The binder covers one edge of a β-sheet in a molybdopterin-binding protein from Coriobacteriia. The surface offers an exposed strand, a hydrophobic groove beside it, and flanking loops with aromatic and acidic side chains.

Target sequence: MIPPVQGAAGQVLHLKGTAYDFGHRIAAIQFSLDEGEHWTTRPTEGTSDYQNVVWTLDFTPPRAGTYRMHVRSVNERGEASPQPALVEFDIR

Starting 72-residue minibinder: MLVNIVLVTEDGRELVRRLEVPPNEVPEAARRFARESGEPIKGVVVEVFPDPEDDGFYYPYILPLRPERLLQ

Nothing here is measured: the structures are predicted, and every effect on binding is calculated from them.

At the start, the binder's fourth strand, P60 to L63, pairs with the target backbone at T18 and Y20. Binder P60 and I62 face the groove around target W55, while binder R66 forms salt bridges with target D21 and E79. Each step makes changes to the current lead, initially this design.

The first step combines Y58→R and L65→P, and the result is expected to be a weaker binder. Binder Y58 only grazes target K16 and G17, whereas L65 rests on target F22. The variant cannot be placed reliably, so its contacts are unknown. Proline may restrict the loop after the pairing strand, but the two changes cannot be separated.

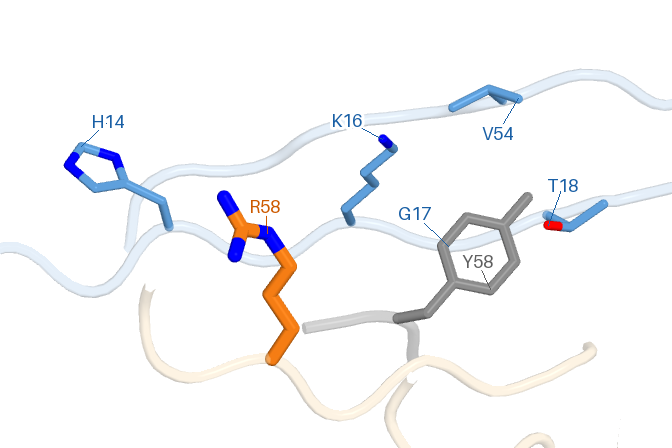
Y58→R near target K16 and G17, with the variant laid onto the earlier pose and the old side chain gray, the new one orange and target residues blue. Each close-up shows one of several predicted models, with close polar atoms joined by dashes; the text goes by what most predictions agree on, which may be fewer bonds.

With E47→Q and L63→T, predicted binding is essentially unchanged, and the starting design stays. Q47 still touches target I2 but loses the glutamate's hydrogen bond to the backbone of target M1, and the shorter T63 hardly reaches target Y20. The hydrogen bond from binder Y61 to target N52 goes too, as does the bridge from R66 to target D21. The contacts do not explain why these losses cost so little.

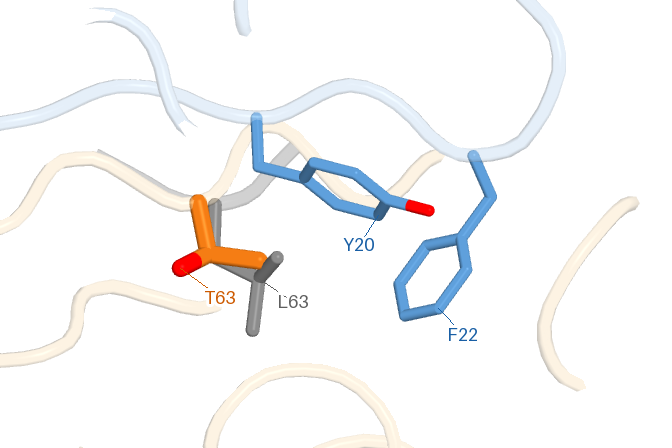
L63→T beside target Y20 and F22.

Next come Y58→M, P64→N and R69→I, which the calculation strongly favors. The flexible M58 settles against target I2 and V5, where tyrosine had little contact with anything. N64 keeps proline's contacts with target D21 and S81, and adds hydrogen bonds to D21 and the backbone of target E79. Its own backbone also pairs with target Y20, plausibly because it has the amide hydrogen that proline lacks. I69 stays on target F22 without arginine's hydrogen bond. Position 64 gains most visibly, though the credit belongs to the set, and all three enter the current lead.

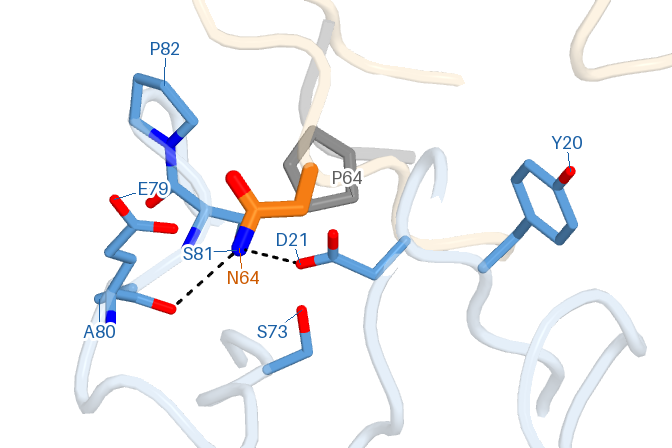
P64→N among target Y20, D21, E79 and S81.

Changing F49→M, Y61→F and R66→F together is expected to give a much weaker binder. No dependable pose emerges, so we can only consider what is removed. Binder F49 scarcely meets the target, but Y61 hydrogen-bonds to target N52, and R66 pairs with target D21 and E79. Phenylalanine offers neither a hydroxyl nor a charge, which may account for the drop.

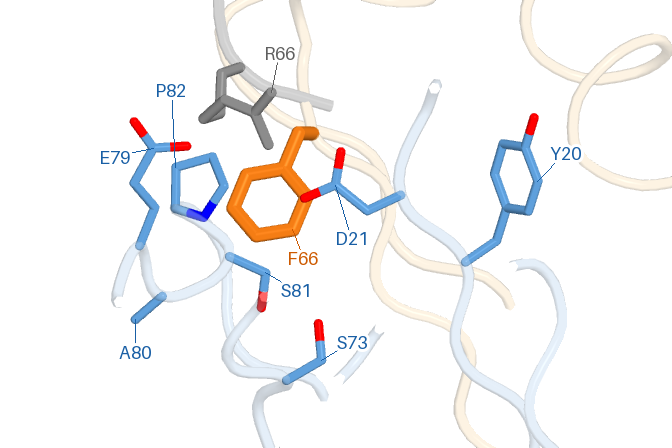
R66→F near target D21, E79 and P82.

P60→I, made alone, is favored by the calculation and is carried forward. Isoleucine retains proline's contacts with target W55 and V87 and its backbone bond to target T18. It also reaches target L15 and pairs with the backbone of target K16. A β-branched hydrophobic residue with a free amide seems to serve both the sheet and the groove, enough to outweigh losing the bond from binder Y61 to target N52.

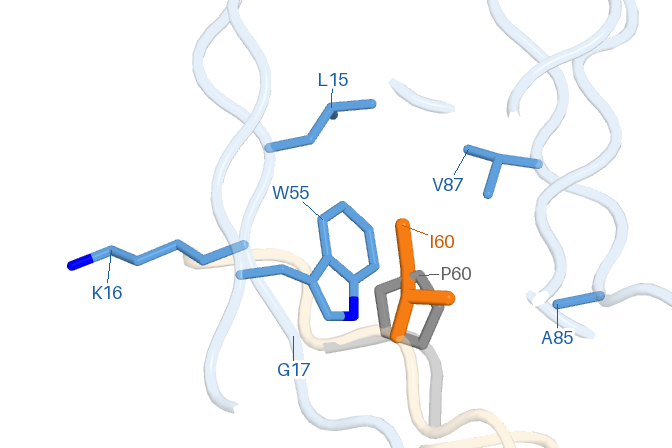
P60→I with target L15, K16, W55 and V87.

The pair F57→I and Y61→F is strongly disfavored by the calculation. I57 lies against target K16 as phenylalanine did, but F61 nearly lets go of target T18. Binder Y59 also loses target G17, and L63 loses target Y20. The current lead already lacks the bond to target N52, so a general loosening along the strand is the likelier explanation.

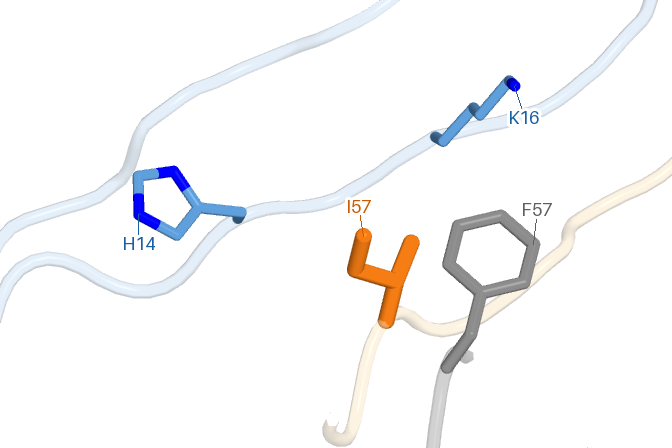
F57→I beside target H14 and K16.

The following step makes E28→W, N64→K and R66→H, and a much weaker binder is expected. Position 28 has little target contact before or after. K64 keeps backbone pairing and forms a salt bridge with target E79, but gives up asparagine's hydrogen bonds to target D21 and the E79 backbone. H66 exchanges arginine's salt bridges for hydrogen bonds to target D21, F22 and H24. The new network looks well connected, yet asparagine with arginine may simply fit this acidic patch better.

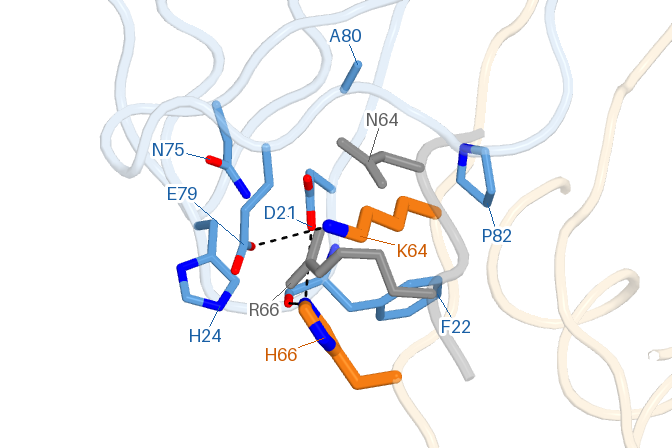
N64→K and R66→H among target D21, F22, H24 and E79.

On its own, I69→W is heavily disfavored by the calculation. Locally it gains, keeping target F22, hydrogen-bonding to that residue's backbone and reaching target G23. Farther off, binder I60 loses target L15, I62 loses target W55, and N64 loses its bond to target E79. Accommodating the large ring at the rim appears to shift the strand in its groove.

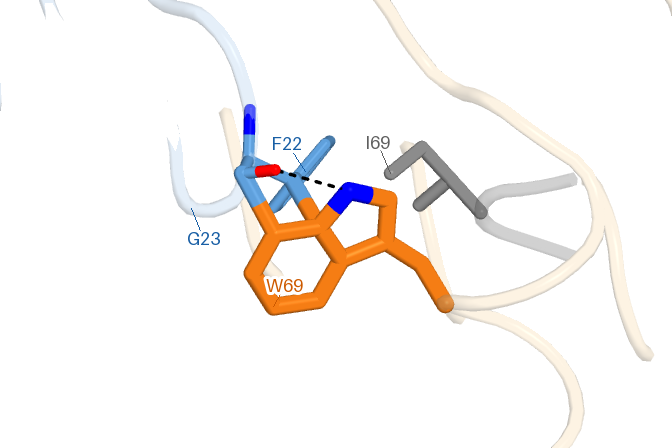
I69→W next to target F22 and G23.

E47→W with Y59→S is expected to make a far weaker binder. W47 lies against target I2 and P3 but forfeits the hydrogen bond to target M1. Y59 covers target G17 and T18 and hydrogen-bonds to the latter, while the small serine merely brushes target K16. The neighboring binder residues M58 and I60 lose hydrophobic contacts as well, suggesting that this end of the strand is less well seated.

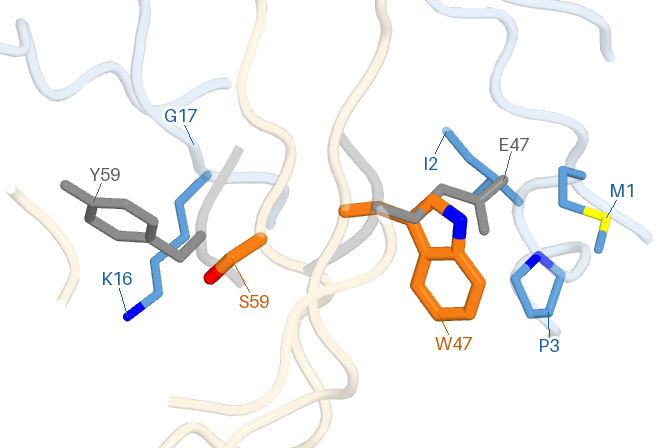
E47→W and Y59→S near target M1, I2, P3, K16 and G17, with the old binder laid onto the new pose.

When N64→K is paired with L65→I, the calculation strongly disfavors the result. The pose is too uncertain to read new contacts from. Lysine replaces the asparagine that bonds to target D21 and E79, and isoleucine alters the shape presented to target F22. Both lysine variants fare poorly, although neither isolates that change.

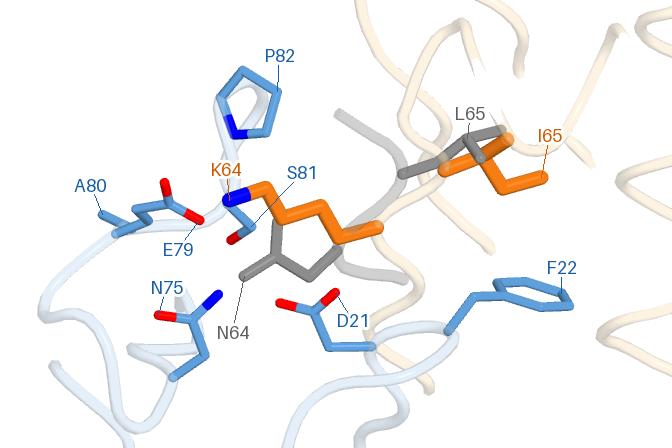
N64→K and L65→I near target D21, F22 and E79.

The variant carrying V48→W and L65→M is expected to be a much weaker binder. Position 48 only skims the target with either side chain, and methionine sits on target F22 as leucine does, so the local contacts explain little. Elsewhere, binder Y59, I60 and R66 lose packing against target G17, L15 and E79, respectively. Perhaps a bulky residue in the binder's third strand disturbs the fourth.

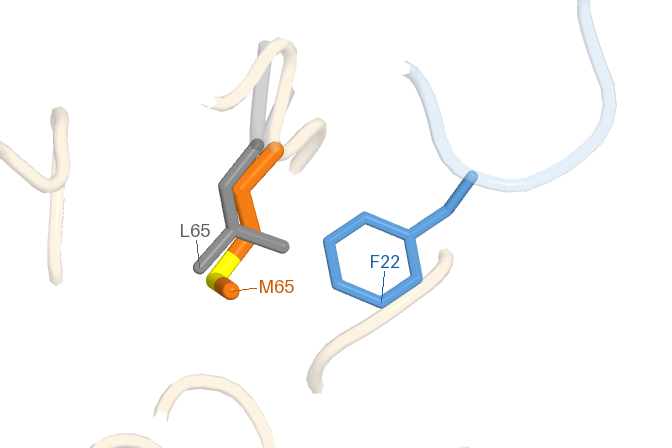
L65→M against target F22.

Then come P23→E and F57→E, which are expected to give a stronger binder and join the current lead. E57 preserves the contact with target K16 and adds a salt bridge, while position 23 goes from no steady contact to a glancing one with target T18. Binder Y61 regains its bond to target N52, I62 reaches target S73, and L63 reaches target F22. Charge pairing with the lysine is the natural explanation, though E57 is not tested alone.

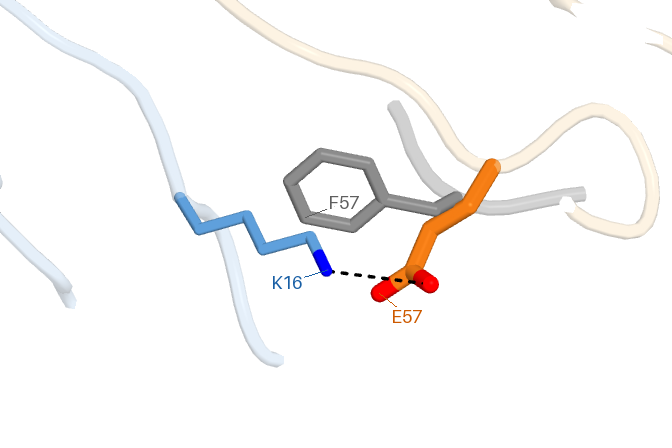
F57→E beside target K16.

For E47→M plus I60→F, the calculation is strongly unfavorable. Methionine keeps target I2 but loses the hydrogen bond to target M1. F60 retains only target V87, giving up target L15 and W55 and the backbone bonds to target K16 and T18. The ring probably fits too poorly in the groove to let the strands pair closely here.

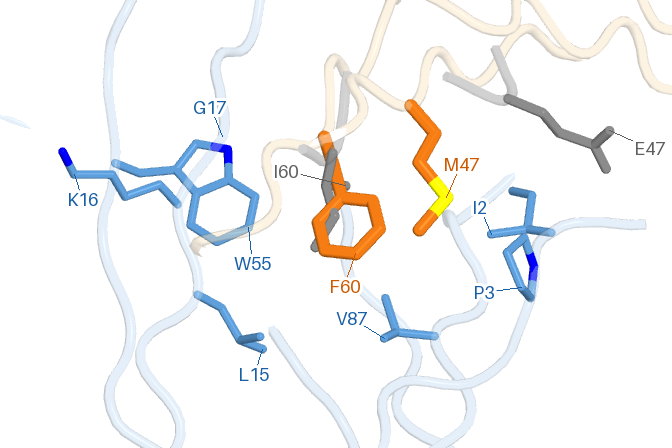
I60→F and E47→M with target I2, L15, K16, W55 and V87.

After P27→Y and M58→Q, the design is expected to be a far weaker binder. Y27 touches target Y20 and F22 just as proline does, although nearby binder R31 loses F22. Q58 keeps target V5 and gains a backbone bond to target K16, but leaves target I2 and V87. A polar amide is plausibly a poor substitute for methionine on this hydrophobic patch.

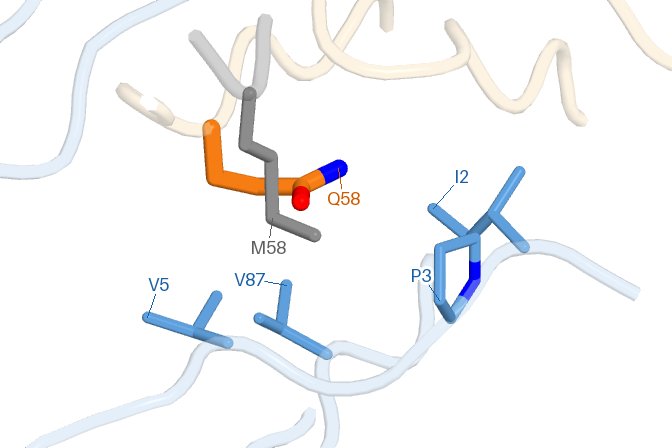
M58→Q near target I2, V5 and V87.

Together, E28→R, I60→Y and L65→I are strongly disfavored by the calculation. R28 finds no lasting partner, and I65 remains on target F22. Y60 preserves the backbone pairing and contacts with target W55 and V87, but trades target L15 for I2, while binder E57 loses its bridge to target K16. An aromatic ring at position 60 again seems an awkward fit, even with the pairing intact.

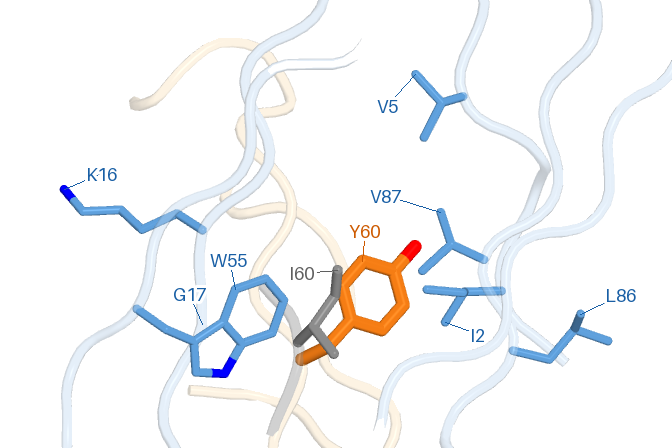
I60→Y among target I2, K16, W55 and V87.

Y59→Q combined with N64→L is expected to yield a much weaker binder. The variant has no trustworthy placement on the target. Leucine is close to asparagine in size but cannot make its side-chain hydrogen bonds, and glutamine removes the ring lying along target K16 to T18. Either loss could be responsible.

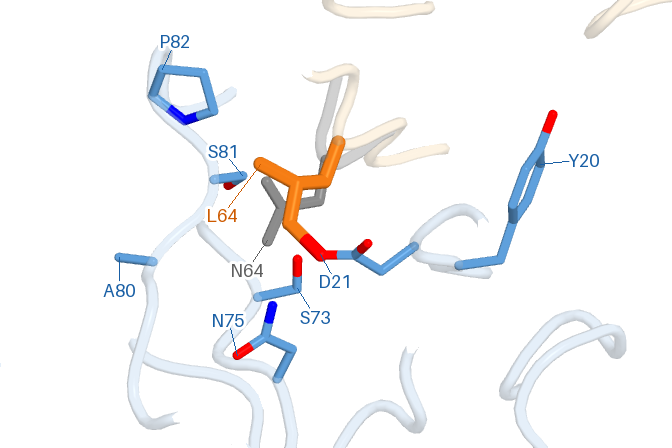
N64→L near target Y20, D21 and S81.

The best design overall carries P23→E, F57→E, Y58→M, P60→I, P64→N and R69→I. It is expected to be a much stronger binder than the start, and its interface is predicted with confidence.

Final sequence: MLVNIVLVTEDGRELVRRLEVPENEVPEAARRFARESGEPIKGVVVEVFPDPEDDGEMYIYILNLRPEILLQ

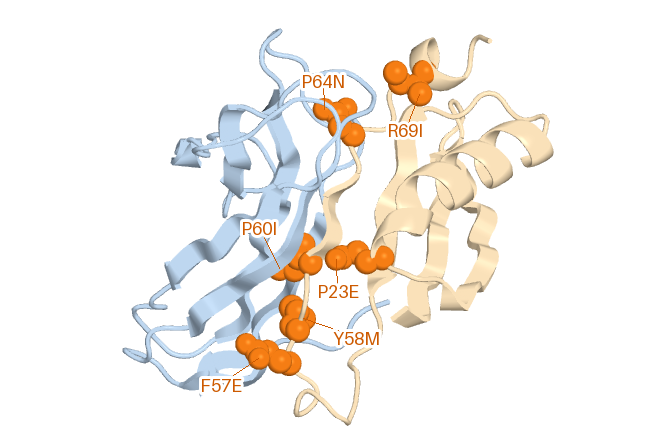
The final complex, with the target pale blue, the binder pale orange and side chains that differ from the start as orange spheres.

What the predictions favor against this target is a binder strand that extends the sheet, with backbone bonds from positions 60, 62 and 64 to target K16, T18 and Y20. Isoleucines at 60 and 62 fill the groove around target W55, and methionine at 58 covers target I2, V5 and V87. Tyrosines at 59 and 61 lie along the target strand. At the ends, the favored design matches the target's polar groups: glutamate at 57 for target K16, and asparagine at 64 with arginine at 66 for target D21 and E79. Moderate aliphatic side chains at 63, 65 and 69 gather around target F22.

The clearest preferences, from single changes, are for isoleucine over proline at 60 and over tryptophan at 69. The combined changes also argue against aromatic rings at 60, small or polar replacements at 58 and 59, phenylalanine at 61, and giving up N64 or R66. Extra contacts at the rim are not favored when they come at the cost of the strand's fit in the groove.